A tyrosine in one of the target's helices, flanked by leucine and isoleucine side chains, marks a hydrophobic patch with charged residues around its rim. The target is a Death-on-curing protein from Eubacteriales, possibly a single domain of it, and the binder is a 66-residue helical miniprotein.

Target sequence: MKRISVEQVIKLHDKLVGATGGHTGVRDFKLLESALNNAYATFDGRDLYEALEAKCANICFCMVYNHPFIDGNKRIGLYVMLILLEYNEMKLDFSQDDLVDLGLGIANGTYKQDYIQKWIIDHKV

Starting binder: LRELTKAEQRRALRAIVREVERGGELPDPVVLPFMAAFEGLAAIPDEGHSPEERERHFERAYEAAQ

In silico complex, binder last:
């Protein structure tokens, strides 16, 4: 699977909060690394999250709940997920309102990682 | 440009992905593919998680990574 680095995510976050409001800055680098790397974890040479959708949903979920940035953890979690899906050639069809609903549900605890994975599958072209 | 079509959003997202792949400079965020959604999310408070809930979520995420 094609991946995005911690450095690239920090740069993306700077531009995202610069454009849409909030403070830049990493609150906890270990939690940021964990959010981006947990999806690729293996046990006995086997992936814990095998499907692309499962990996991207895990990254989005962990970005929001690990709270690695000072601001914009919802926004960066969704954006990294969408970038990784496109980078790995998965096409989605959804409205801006669908994306807002997803972000709000993750933030308020209503939507967990399995819901995010289902959301990706349900919006596949 | 604030209300991109889906085709325009996809093209803008692909441009960002190309710069990620090349390790280049990310494009100016003025042409951000999901600007309206992210502005909407930024305007809504992150209420609904107590400090205790956030700590419990951190613990679960950490345990899942073990």
């Amino acid at each position: 699977m094609k991946r995005i680095s911690v450095e690239q995510v920090i740069k993306l976050h700077d531009k995202l909060v610069g454009a849409t409001g909030g403070h830049t800055g990493v609150r906890d680098f270990k939690l940021l690394e964990s959010a981006l790397n947990n999806a690729y974890a293996t046990f006995d040479g086997r992936d814990l999250y095998e499907a692309l959708e499962a990996k991207c949903a895990n990254i989005c979920f962990c970005m929001v709940y690990n709270h690695p940035f000072i601001d914009g953890n919802k926004r960066i979690g969704l954006y990294v997920m969408l970038i990784l899906l496109e980078y790995n050639e998965m096409k989605l069809d959804f409205s801006q309102d669908d994306l807002v609903d997803l972000g709000l549900g993750i933030a308020n605890g209503t939507y967990k990682q399995d819901y995010i994975q289902k959301w990706i599958i349900d919006h596949k072209v | 440009l604030r209300e991109l079509t889906k085709a325009e959003q996809r093209r803008a997202l692909r441009a960002i992905v190309r710069e990620v792949e090349r390790g280049g400079e990310l494009p100016d965020p003025v042409v951000l593919p999901f600007m309206a959604a992210f502005e909407g999310l930024a305007a809504i408070p992150d209420e609904g998680h107590s400090p205790e809930e956030r700590e419990r979520h951190f613990e679960r995420a950490y345990e899942a990574a073990q």

Every statement about binding comes from a prediction of the interface, so structures and outcomes alike are computed, not measured. The tyrosine is target Tyr79, which binder Ile16, Leu32, Pro33, Phe34 and Phe38 initially surround. Each step mutates the running best, beginning with the starting binder.

The first step is Ile16Gln/Val20His/Gly48Leu. Ile16 rests on target Tyr79 and Ile83, Val20 on target Ile4 and Tyr87, and Gly48 grazes target Asn108. Taken as a whole, the variant is predicted to bind less tightly than the running best. The prediction cannot place it reliably, perhaps because polar groups now face a hydrophobic surface.

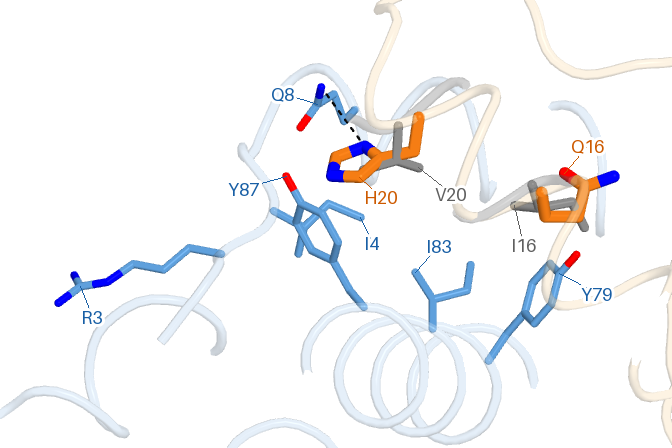
Val20His and Ile16Gln near target Ile4, Tyr79, Ile83 and Tyr87, with old side chains gray, new ones orange and target residues blue. The close-ups each come from a single predicted structure, whose polar contacts are dashed; some don't hold up in repeat predictions, and the text doesn't count them.

In Leu13Ile/Leu41Gln, the first leucine touches target Ile83 and Glu86, and the second target Val100, Gly103 and Leu104. Following these mutations, the target is expected to be bound far worse. No dependable arrangement emerges. Burying a polar amide at position 41 is a plausible cost, though the two changes are not separated.

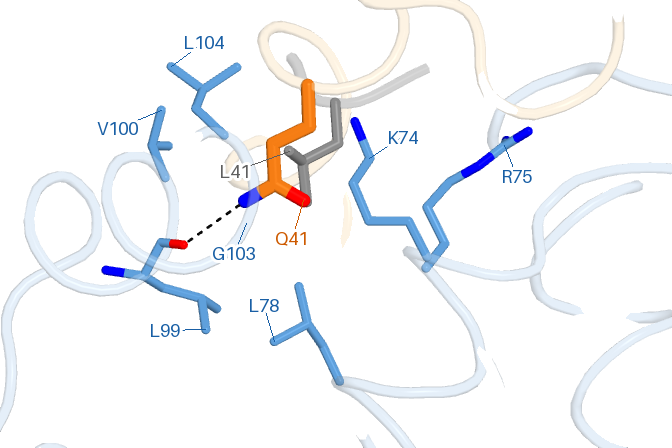
Leu41Gln with target Leu99, Val100, Gly103 and Leu104.

Ile16Val/Leu26Glu/Phe38Tyr alters Ile16 again, along with Leu26, which lies against target Lys11, Leu12 and Lys15, and Phe38, nestled among target Leu16, Thr20, Arg75, Leu78, Tyr79 and Leu99. For this variant, predicted binding deteriorates sharply. Its position on the target is uncertain, and trimming one hydrophobic side chain while charging another may be responsible.

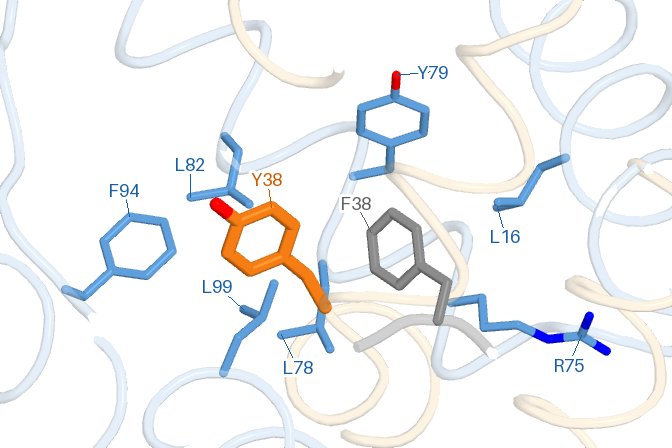
Phe38Tyr laid onto the earlier pose, with target Leu16, Arg75, Leu78, Tyr79 and Leu99.

Pro29Gln/Leu32Phe changes the second helix, where Pro29 meets target Ala19 and Leu32 meets target Tyr79. The variant is modelled as binding about as tightly as the running best, which stays unchanged. Phe32 reaches further, adding target Leu12, Lys15, Leu16 and Ala19, while Gln29 has no lasting contact. Gain and loss may cancel.

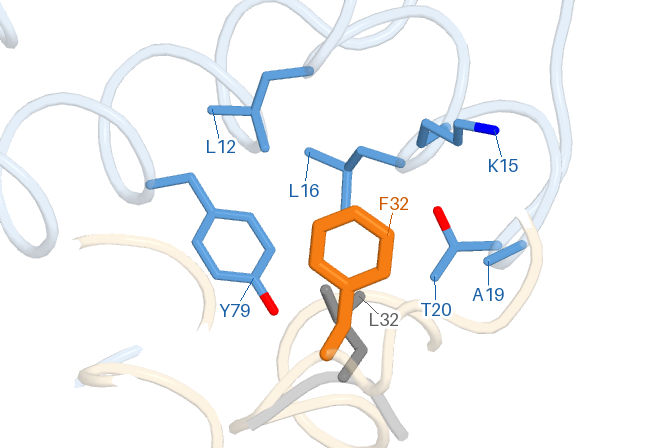
Leu32Phe with target Leu12, Lys15, Leu16, Ala19 and Tyr79.

Next comes Glu25Asp/His57Arg. Glu25 has no consistent partner, and His57 leans on target Tyr65. Following this pair, the target is predicted to be bound far better, and the variant becomes the running best. The binder shifts, with Asp25 forming a salt bridge to target Lys11 and Arg57 lying against target Thr20. The new charge pair and the repositioning could both contribute, and neither mutation can be credited alone.

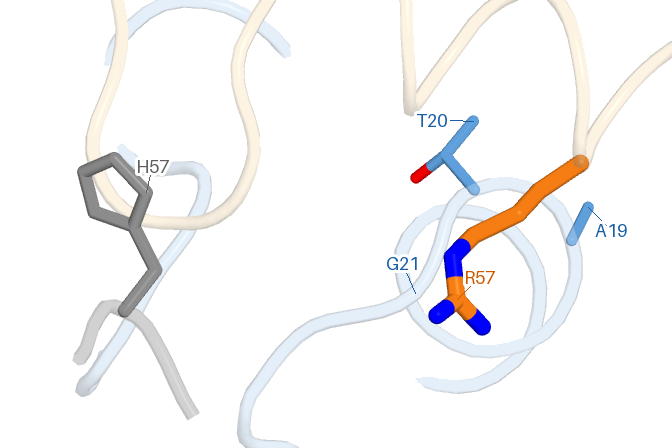
His57Arg, with the old binder laid onto the new pose, near target Ala19, Thr20 and Gly21.

Asp28Ile/His49Arg replaces Asp28, now salt-bridged to target Lys15, and His49, which touches target Gly21. For this variant, computed binding deteriorates greatly. Ile28 keeps nonpolar contact with the lysine, but the binder moves, Arg49 only brushes target His67, and binder Val31 leaves target Lys15. The displacement may matter more than either side chain.

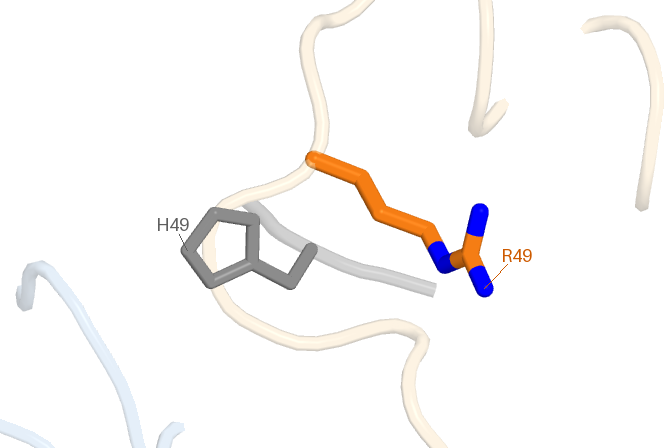
His49Arg, with the old binder laid onto the new pose and no target residue close enough to draw.

In Gly40Val/Ile44Leu/Ala61Leu, Gly40 hydrogen-bonds through its backbone to target Gln96, Ile44 contacts target Lys74 and Gly103, and Ala61 contacts target Ala19. Taken together, these mutations are predicted to weaken binding severely. In a shifted pose, Val40 meets target Val100, Leu44 meets target Leu104, and Leu61 finds no regular partner. Added bulk at closely fitted positions may push the binder aside.

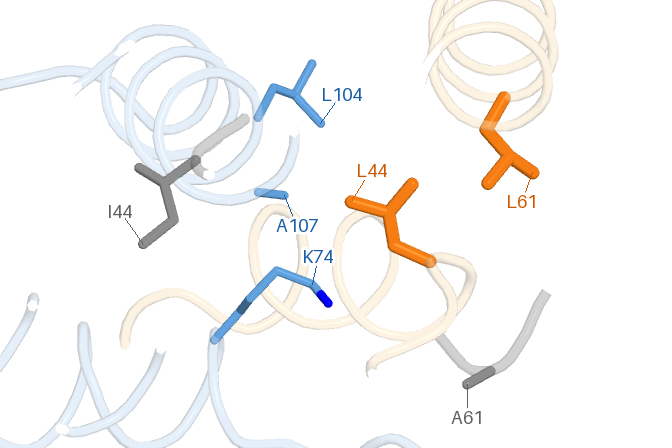
Ile44Leu and Ala61Leu, with the old binder laid onto the new pose, and target Lys74, Leu104 and Ala107.

Glu39Pro/Glu47Asp/His49Arg involves Glu39, which touches target Gln96, and His49, beside target Gly21. Glu47 hydrogen-bonds to target His67, Gly72 and Asn73 and pairs with target Lys74. After these mutations, the target is expected to be bound about as well as before, and the running best is retained. Pro39 and Arg49 keep their predecessors' neighbours, while Asp47 pairs with target Arg75 but lies near the like charge of target Asp71. One polar network seems to replace another of similar value.

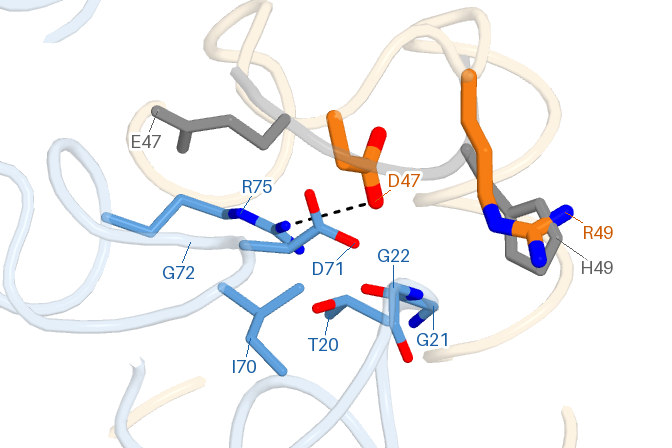
Glu47Asp and His49Arg with target Gly21, Gly22, Asp71 and Arg75.

Glu21Arg/Phe58Leu/Ala61Asp changes Glu21, against target Tyr87, and Phe58 and Ala61, both against target Ala19, with which Phe58 also shares a backbone hydrogen bond. For this variant, modelled binding deteriorates. Arg21 approaches the positive target Lys2, Leu58 moves to target His23 and Ile70, and Asp61 makes no stable contact. Charge repulsion and a loosened hold on Ala19 are both plausible causes.

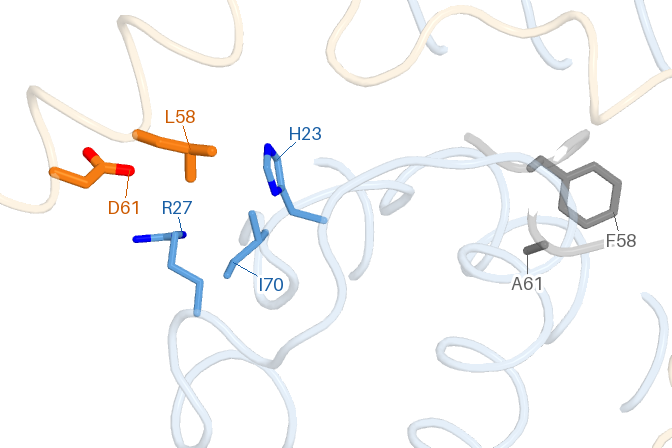
Phe58Leu and Ala61Asp, with the old binder laid onto the new pose, and target His23, Arg27 and Ile70.

Arg10Gln/Arg54Tyr removes two arginines near like charges, Arg10 by target Lys91 and Arg54 against target Arg75 and Thr20. The variant is predicted to bind much less tightly than the running best. Gln10 hydrogen-bonds to target Glu86, but the binder shifts and Tyr54 merely skims target Ala107. Losing the contact with Thr20 may outweigh any relief from repulsion.

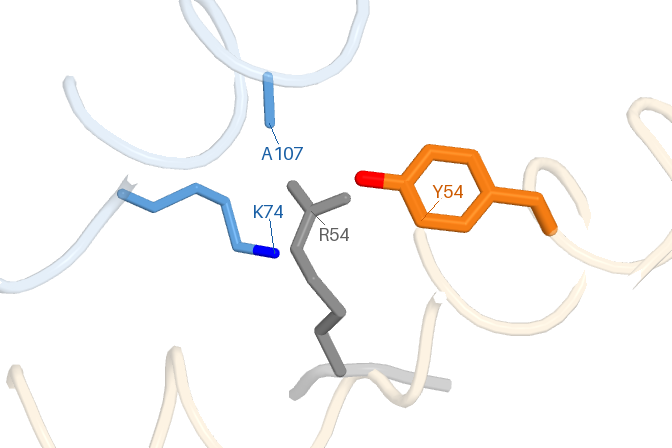
Arg54Tyr, with the old binder laid onto the new pose, and target Lys74 and Ala107.

In Arg14Phe/Phe34Leu, Arg14 forms a salt bridge with target Glu86, and Phe34 covers target Tyr79 and Ile83. Following these changes, the target is expected to be bound far worse. The model settles on no clear placement. Removing both a charge pair and an aromatic ring from the central patch could explain this.

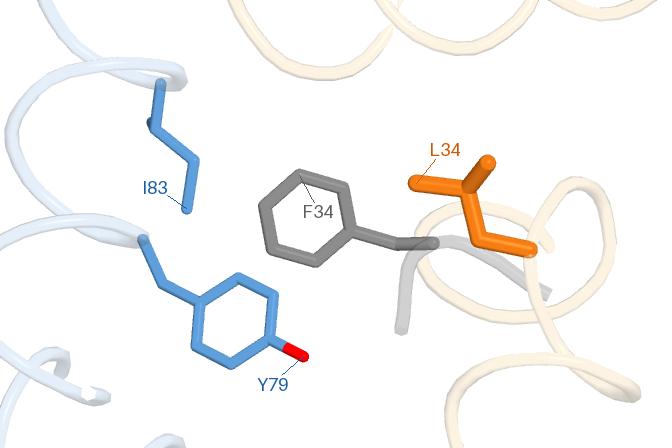
Phe34Leu laid onto the earlier pose, with target Tyr79 and Ile83.

Asp28Tyr/His49Tyr returns to the salt bridge with target Lys15 and the contact with target Gly21. For this variant, binding is predicted to deteriorate. The binder moves, Tyr28 hardly reaches the lysine, and Tyr49 has no persistent partner. Neither ring appears to replace the contact that is lost.

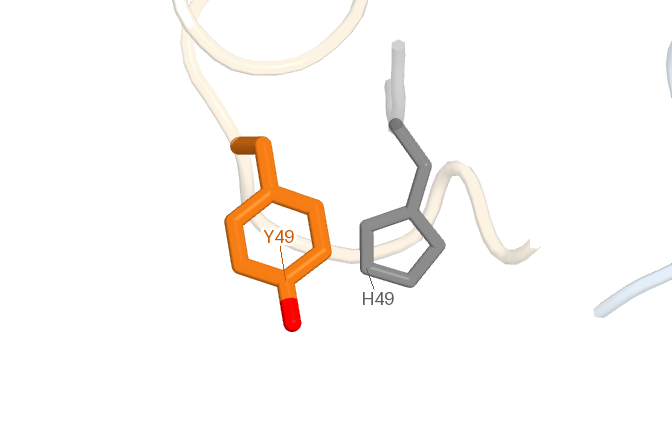
His49Tyr, with the old binder laid onto the new pose and no target residue within drawing range.

Phe38Tyr/Ala42Phe alters Phe38, which now sits against target Leu82, Phe94 and Leu99, and Ala42, which lacks a regular contact. Taken as a whole, the variant is predicted to bind more tightly, and it becomes the running best. Tyr38 keeps the same neighbours, and Phe42 reaches target Thr20, plausibly filling empty space. Tyr38 also appeared in a poorly rated variant, but with different companions and a different parent, so its own contribution is unresolved.

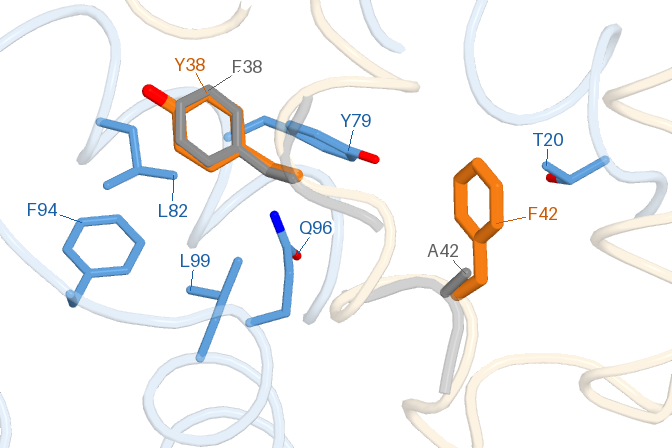
Phe38Tyr and Ala42Phe with target Thr20, Leu82, Phe94 and Leu99.

In Leu41Pro/Phe58Trp, Leu41 now lies among target Leu78, Tyr79 and Leu99, and the backbone of Phe58 bonds to target Ala19. Following this pair, the target is predicted to be bound much worse. The complex cannot be modelled with confidence. Proline may distort the short third helix and vacate the leucine's niche, while tryptophan may crowd Ala19.

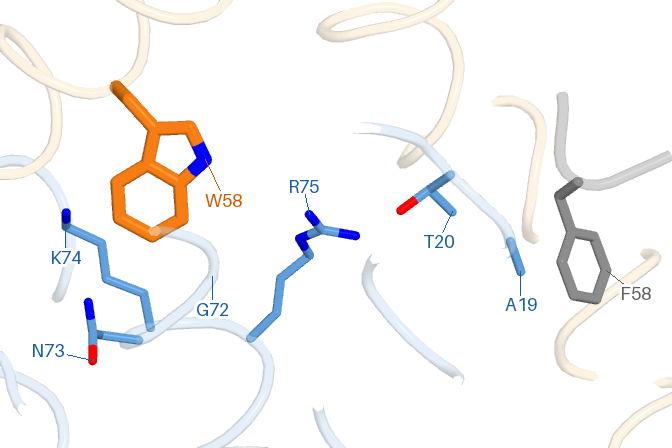
Phe58Trp laid onto the earlier pose, with target Ala19, Thr20 and Arg75.

Arg10Lys/Asp46Ser changes Arg10, near target Lys91, and Asp46, which touches target Gly72 and pairs with target Lys74 and Arg75. For this variant, computed binding persists about unchanged, and the running best stands. Lys10 has no steady partner, and Ser46 only grazes Gly72 and Arg75. The salt bridges may be worth little, or reduced repulsion at position 10 may offset their loss.

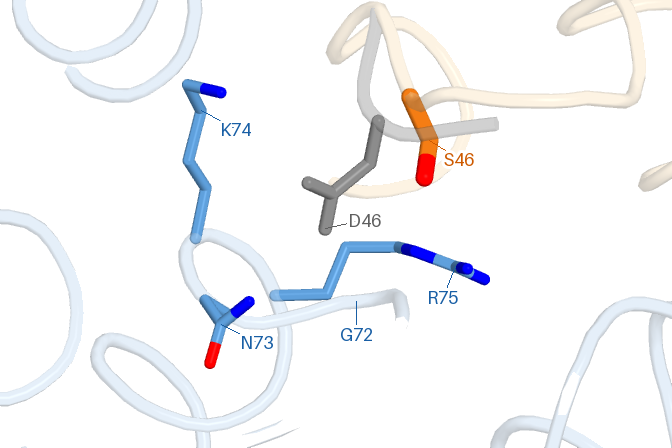
Asp46Ser with target Gly72, Asn73, Lys74 and Arg75.

Leu41Ala/Arg57Asp/Ala61Ile alters Leu41 in its hydrophobic niche, Arg57 on target Thr20 and Ala61 on target Ala19. Together, these mutations are expected to weaken binding greatly. Asp57 and Ile61 keep those partners, but Ala41 retains only target Tyr79, losing Leu78 and Leu99. An underfilled niche would fit the poor predictions for glutamine and proline here, although none was tested alone.

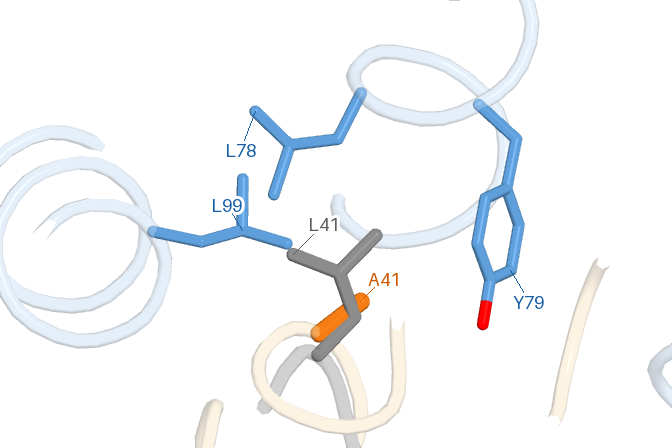
Leu41Ala with target Leu78, Tyr79 and Leu99.

Asp28Ile/Glu39Pro/Glu47Asp recombines earlier mutations. Asp28 pairs with target Lys15, the Glu39 backbone bonds to target Gln96, and Glu47 sits against the like-charged target Asp71. Following these changes, the target is expected to be bound better, and the variant becomes the running best. Ile28 rests on Lys15, which gains hydrogen bonds from the backbone of binder Asp25 and Leu26. Pro39 touches Gln96, and Asp47 pairs with target Arg75. These new bonds may explain the gain. All three mutations were previously tried without predicted benefit, alongside His49Arg and before Phe38Tyr/Ala42Phe, so context evidently matters.

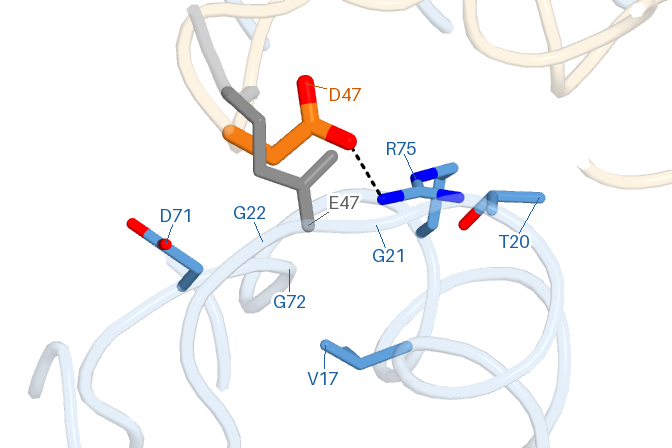
Glu47Asp with target Gly22, Asp71, Gly72 and Arg75.

In Leu26Gln/Arg57Phe, Leu26 contacts target Gln8 and Leu12 and bonds through its backbone to target Lys15, while Arg57 lies along target Thr20 and Gly21. For this variant, predicted binding deteriorates steeply. No trustworthy placement results. As with glutamate earlier, a polar residue at position 26 may suit Leu12 poorly, though Phe57 could share the blame.

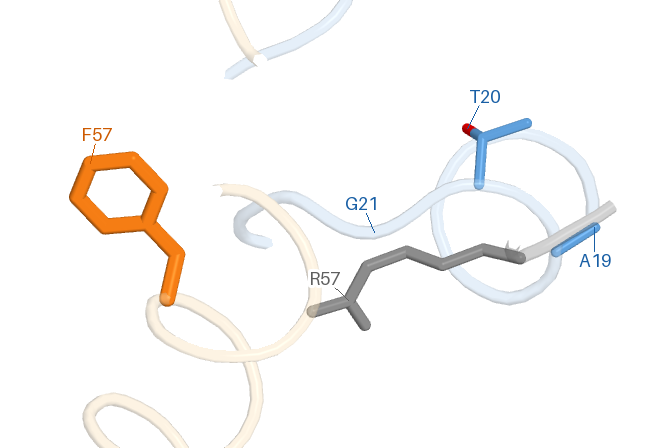
Arg57Phe laid onto the earlier pose, with target Ala19, Thr20 and Gly21.

The best design overall carries Glu25Asp/Asp28Ile/Phe38Tyr/Glu39Pro/Ala42Phe/Glu47Asp/His57Arg. Its interface is modelled with confidence, and it is predicted to bind far better than the starting binder.

Final binder: LRELTKAEQRRALRAIVREVERGGDLPIPVVLPFMAAYPGLFAIPDDGHSPEERERRFERAYEAAQ

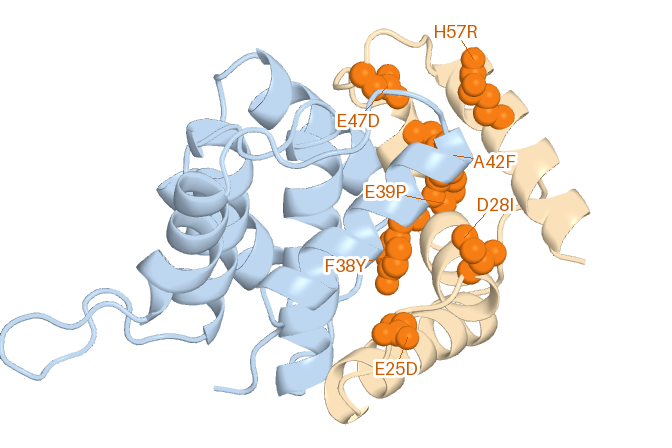
The whole final complex, with the target pale blue, the binder pale orange and the side chains that differ from the start as orange spheres.

The predictions favor a binder that covers the patch around target Tyr79 with well-fitted hydrophobic side chains. This means leucine at binder position 41, aromatic rings at 34 and 38, aliphatic residues at 16, 17 and 20 toward target Ile83 and Tyr87, and Leu26 against target Leu12. Around target Ala19 and Thr20, they favor binder Phe42, Arg54, Arg57 and Phe58, with a small residue at 61. At the rim, they favor aspartates at binder positions 25 and 47, facing target Lys11 and Arg75, while positions 10 and 46 appear more forgiving.

The predictions disfavor variants that put polar or smaller residues into the hydrophobic contacts, add bulk at binder positions 40 and 61, or move the binder out of its final pose. Since every step combines mutations, these preferences for individual positions remain inferences.